# Edits to a minibinder against a class IV adenylate cyclase

The target is a class IV adenylate cyclase from Candidatus Verstraetearchaeota archaeon.

Target sequence: MACVLIEVEVKAQVYADLPKILDKIRGIGAKFVKSVEQEDTYFTHPCRNFKNSDEALRLRIEEGKAKLTYKGPRISPISKTRFEVETFVEDAQQATLLLEKLGFNRFFTIRKKRHQFRLRDIDIYVDEVYKLGIFIELEKEICEGSFTGVECSLLAIIESLSLPHKIERKSYLELLLEKEMP

Starting binder: GEQFFLFSFDKDDPSNLTIERISEEEYDEILDSVDYDEEGVFELDEDSEVHPYQFEPEEGKIYYLVQINFEDQ

All structures here are computed, and every effect comes from comparing predicted interfaces rather than from measurement.

## The sixth strand and the first

What happens when the starting binder, our first reference, changes from Y to F at position 64? The edit is predicted to be neutral. Either ring rests on the target's helical T148, G149 and C152, so the hydroxyl appears dispensable.

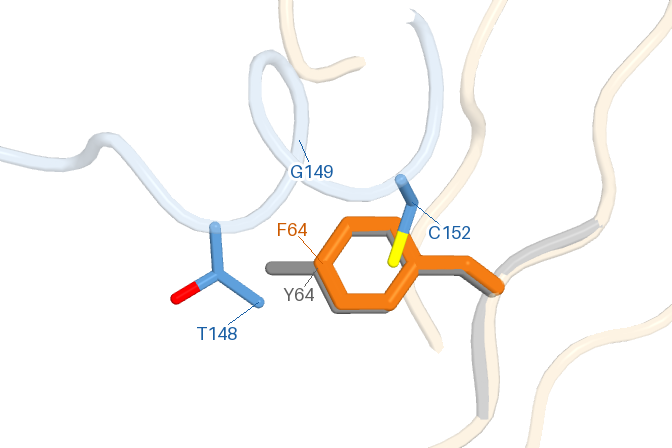
Y to F at position 64 beside T148, G149 and C152, with the old side chain gray, the new one orange and target residues blue. The close-ups each come from a single predicted structure, whose polar contacts are dashed; only those that persist from model to model count as bonds in the text.

How about F to S at position 5, in the first strand? This is predicted to weaken binding sharply. F5 lies against the target's A156 and E159, whereas the variant cannot be placed reliably. Serine is probably too small to cover that surface.

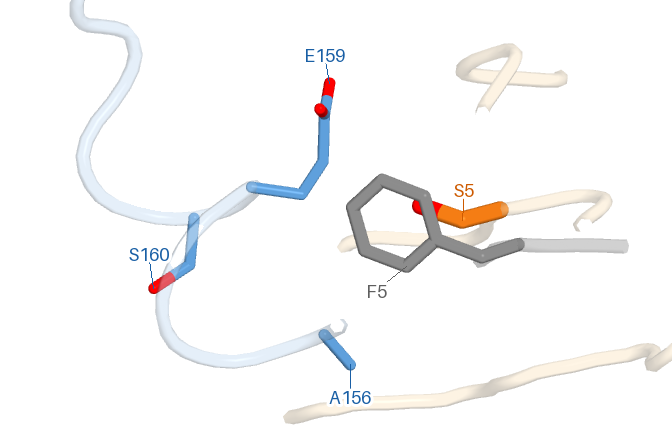
F to S at position 5, near the target's A156, E159 and S160.

## The binder's loops

What does G to V at position 40 do? Predicted binding is essentially unchanged. G40 only grazes the target's V150 and S153, and valine finds no lasting contact. The binder's E39 gives up its hydrogen bond to the target's S146 and meets G149 instead, at no evident net cost.

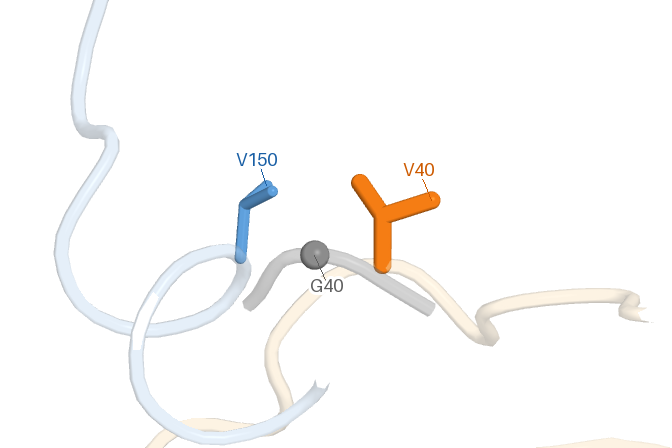
G to V at position 40, near the target's V150.

Does D to E at position 72 matter? It is predicted to be neutral. D72 merely brushes the target's G27 and glutamate has no consistent partner, as suits a position at the fringe of the interface.

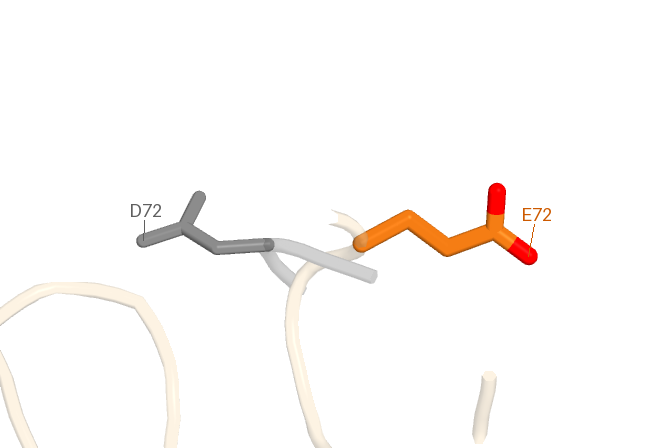
D to E at position 72, with no target residue near enough to draw.

And E to Q at position 39? Binding is predicted to stay about the same. The hydrogen bond to the target's loop residue S146 gives way to contact with G149, while the binder's I68 and F70 reach the target's S160. The negative charge seems unnecessary in this design.

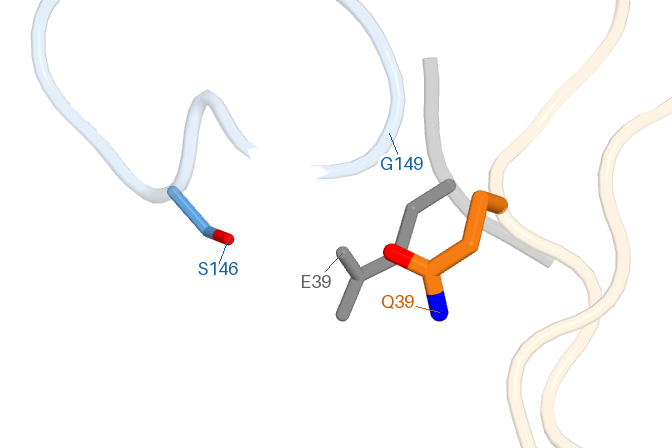
E to Q at position 39, with the target's S146 and G149.

## Along the target's helix

What follows from F to P at position 7? The edit is predicted to be strongly deleterious. F7 covers the target's C152, L155 and A156, and without it the model finds no convincing arrangement. Proline removes the aromatic ring and, lacking a backbone NH, may also disrupt the first strand.

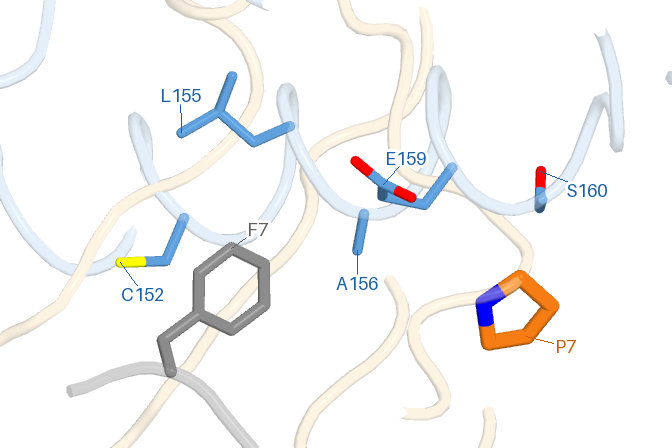
F to P at position 7, laid onto the reference pose beside the target's C152, L155, A156, E159 and S160.

What about Q to F at position 3, earlier in that strand? It is predicted to strengthen binding, and this variant becomes the reference. Both residues touch the target's S160, but a flat ring may cover it better than a flexible amide. The binder's I68 also gains contact with the target's A156, and F70 with S160, suggesting a closer fit nearby.

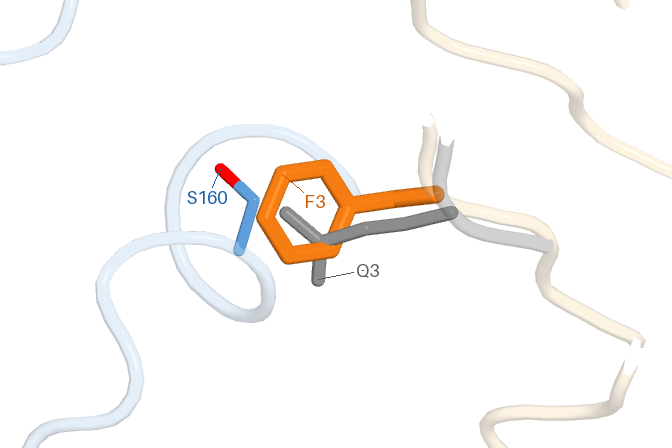
Q to F at position 3, against the target's S160.

With F3 in place, how does V to L at position 66 fare? Binding is predicted to weaken. V66, in the sixth strand, skims the target's C152, S153 and A156, while leucine presses on C152 and S153. Firmer contact need not help: leucine may crowd the helix, and it generally suits strands less well than valine.

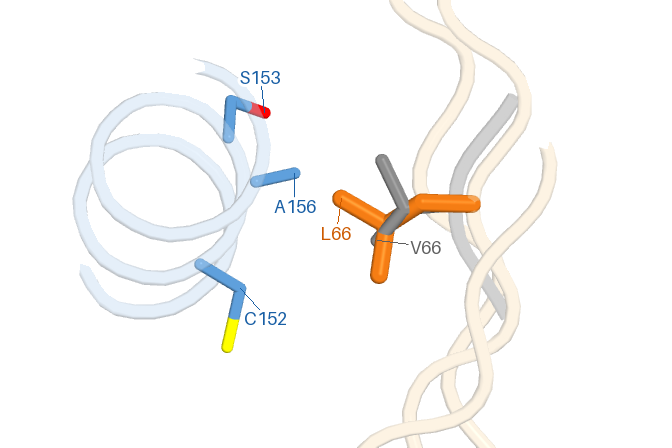
V to L at position 66, facing the target's C152, S153 and A156.

What comes of F to K at position 5? The prediction is for much weaker binding. F5 spans the target's A156, E159 and S160, but lysine holds no stable contact, even with acidic E159 nearby. The binder's F4 takes over that patch, while F3 leaves S160 and F7 leaves C152 and L155. Losing the ring appears to displace the whole strand.

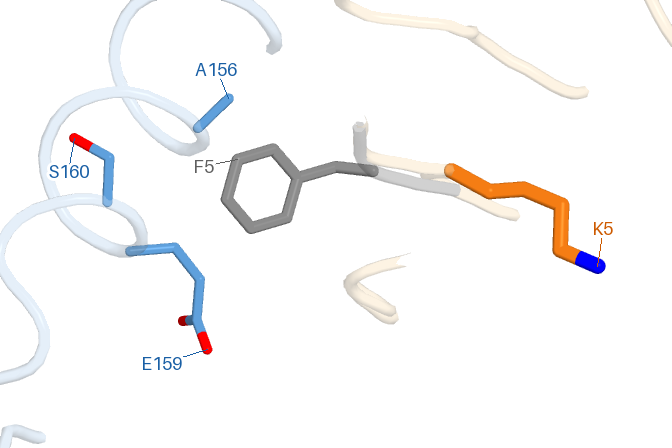
F to K at position 5, with the target's A156, E159 and S160.

Next, what does F to R at position 70 bring? It is predicted to be highly deleterious. F70, in the sixth strand, nestles against the target's I28, I157 and S160, and the variant has no dependable placement. A pair of isoleucines presumably offers a charged group little in return for shedding its water.

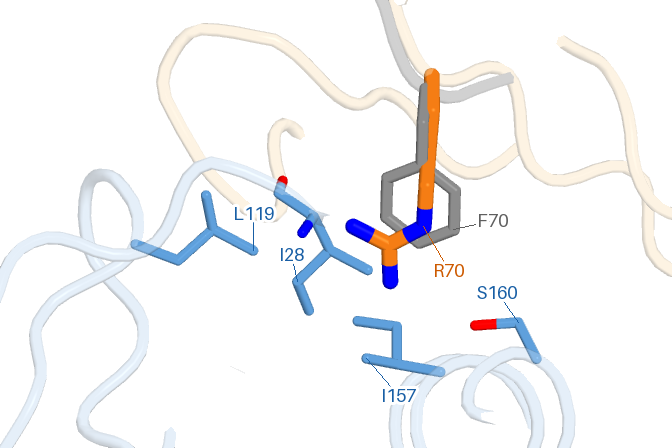
F to R at position 70, laid onto the reference pose near the target's I28, L119, I157 and S160.

What is the effect of F to Y at position 7? Binding is predicted to weaken greatly. The reference's contacts with the target's C152, L155 and A156 give way to an uncertain pose. This largely nonpolar patch may have neither room nor a partner for a hydroxyl.

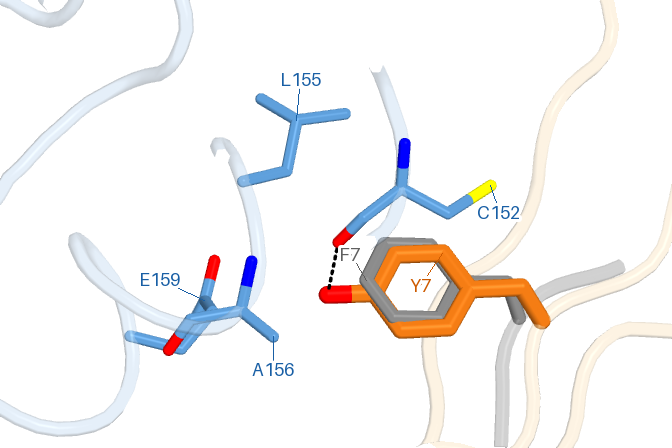
F to Y at position 7, by the target's C152, L155, A156 and E159.

And F to Y at position 5? This edit is predicted to be beneficial, so it joins F3 in a new reference. The ring stays on the target's A156 and E159, and the contact with S160 now involves hydrogen bonds to its side chain and backbone. Tyrosine seems to keep the coverage that serine and lysine lost, while offering a hydroxyl where the target can pair with it.

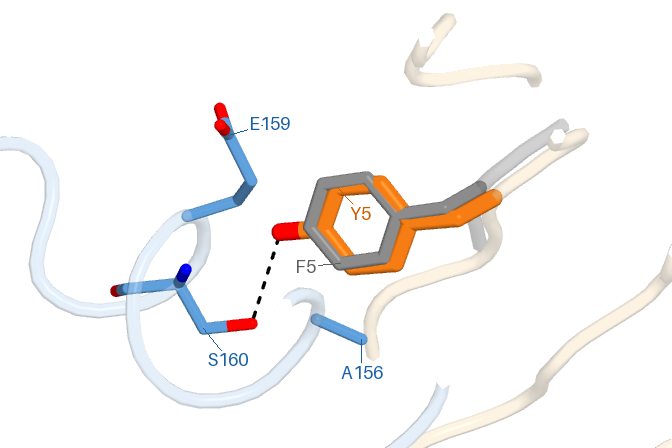
F to Y at position 5, alongside the target's A156, E159 and S160.

With Y5 present, what does F to Y at position 7 do? It is again predicted to weaken binding severely. F7 still sits on the target's C152, L155 and A156, and tyrosine again leaves the pose unresolved. The same chemical edit thus has opposite effects at positions 5 and 7, plausibly because their surroundings differ in polarity.

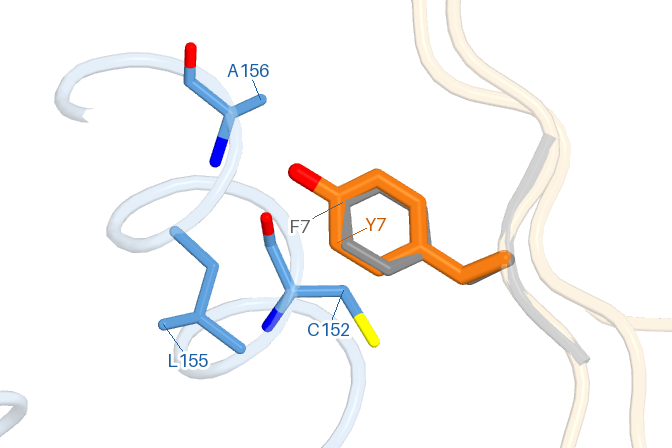
F to Y at position 7, laid onto the reference pose with the target's C152, L155 and A156.

## The edges of the interface

How does the second strand take I to Y at position 19? The edit is predicted to be strongly deleterious. I19 touches the target's L155 and E159. Tyrosine leaves L155, hydrogen bonds to E159 and reaches I167, while the binder's P14 picks up the target's I78. The lost hydrophobic fit against L155 may outweigh these gains.

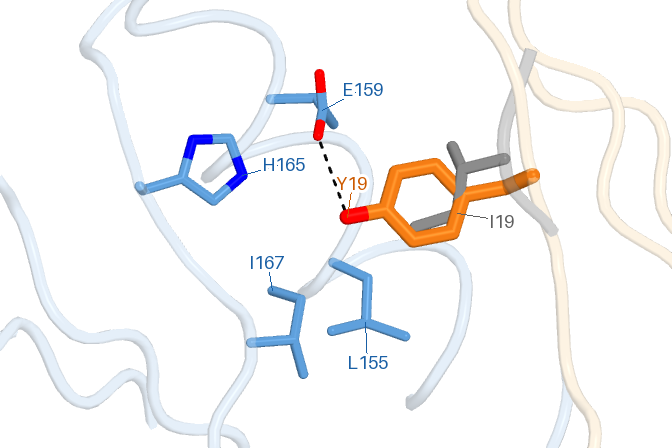
I to Y at position 19, among the target's L155, E159, H165 and I167.

What about P to K at position 14, in a binder loop? Predicted binding weakens considerably. Lysine keeps proline's contact with the target's loop residue P77 and adds a hydrogen bond to T148, so the contacts do not explain the drop. Proline's rigidity may help shape the loop.

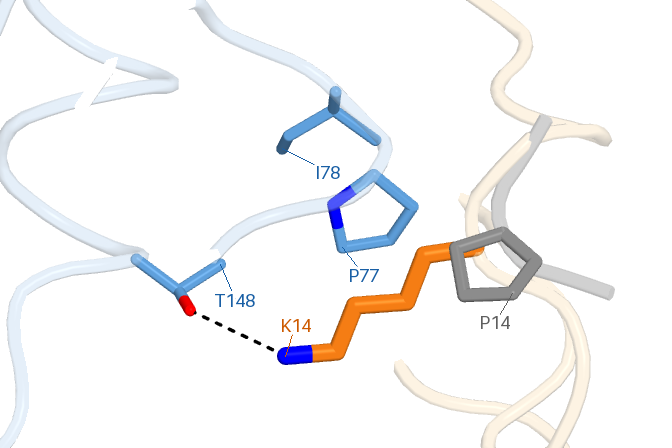
P to K at position 14, near the target's P77, I78 and T148.

What happens with F to Y at position 9, in the first strand? This is predicted to weaken binding substantially. F9 rests on the target's T148, which tyrosine hardly reaches, and the binder's F42 loses the target's V150. Accommodating the hydroxyl may push the ring away.

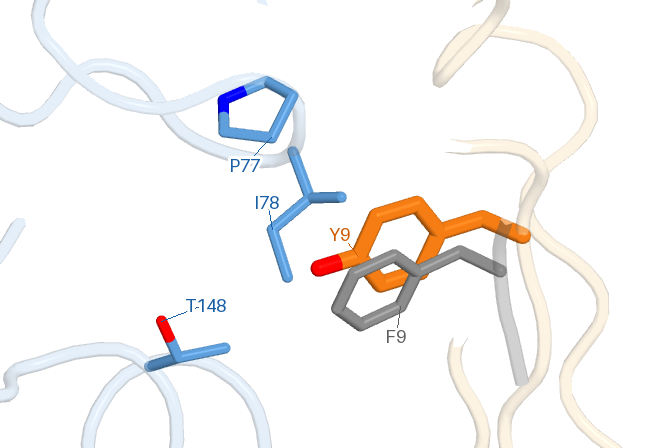
F to Y at position 9, with the target's P77, I78 and T148.

How does E to L at position 39 turn out? It is predicted to be markedly deleterious. In this reference, E39 hydrogen bonds to the target's S146 and the backbone of G149; leucine can only lean on T148 and G149. The binder's F9 loses T148, Y64 loses G149, and F42 trades K140 for G149. Since glutamine was tolerated in an earlier reference, polarity may matter here more than charge.

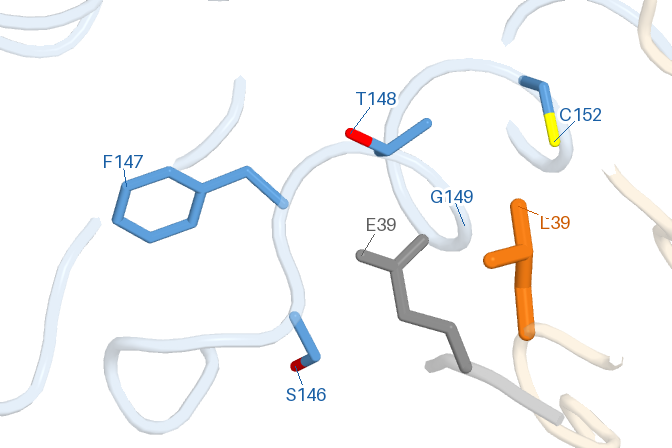
E to L at position 39, beside the target's S146, F147, T148, G149 and C152.

## What the target asks of a binder

The best design carries Q to F at position 3 and F to Y at position 5. Its interface is modelled with confidence, and it is predicted to bind far more strongly than the starting binder.

Final binder: GEFFYLFSFDKDDPSNLTIERISEEEYDEILDSVDYDEEGVFELDEDSEVHPYQFEPEEGKIYYLVQINFEDQ

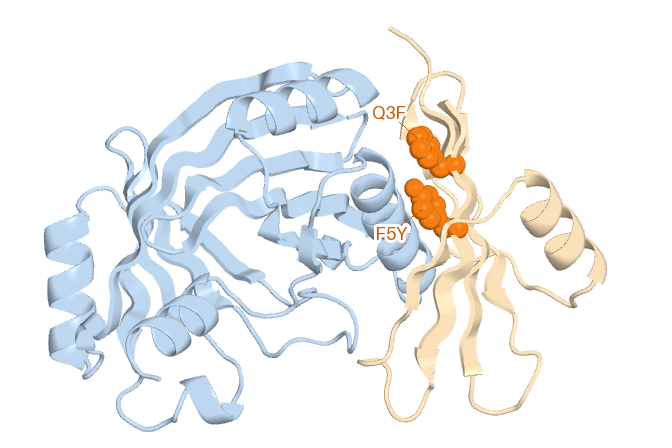
The final complex, with the target pale blue, the binder pale orange and the side chains that differ from the start as orange spheres.

The predictions favor a row of aromatic rings along the target's helix from T148 to S160: the binder's F3 on S160, Y5 hydrogen bonding to that same serine, F7 on C152, L155 and A156, and F9 on T148. They also favor F70 against the target's I28 and I157, and either Y or F at position 64. Around these rings, they prefer compact V66 and I19, proline at 14 and a polar residue at 39. The binder's F42 and the salt bridge from its E43 to the target's R120 also belong to the interface, but were never varied.

The predictions argue against removing the rings at binder positions 5, 7 and 70, adding hydroxyls at 7 and 9, enlarging 19 or 66, and placing lysine at 14 or leucine at 39. A new hydrogen bond is favored here only where the existing fit survives, as it does with Y5.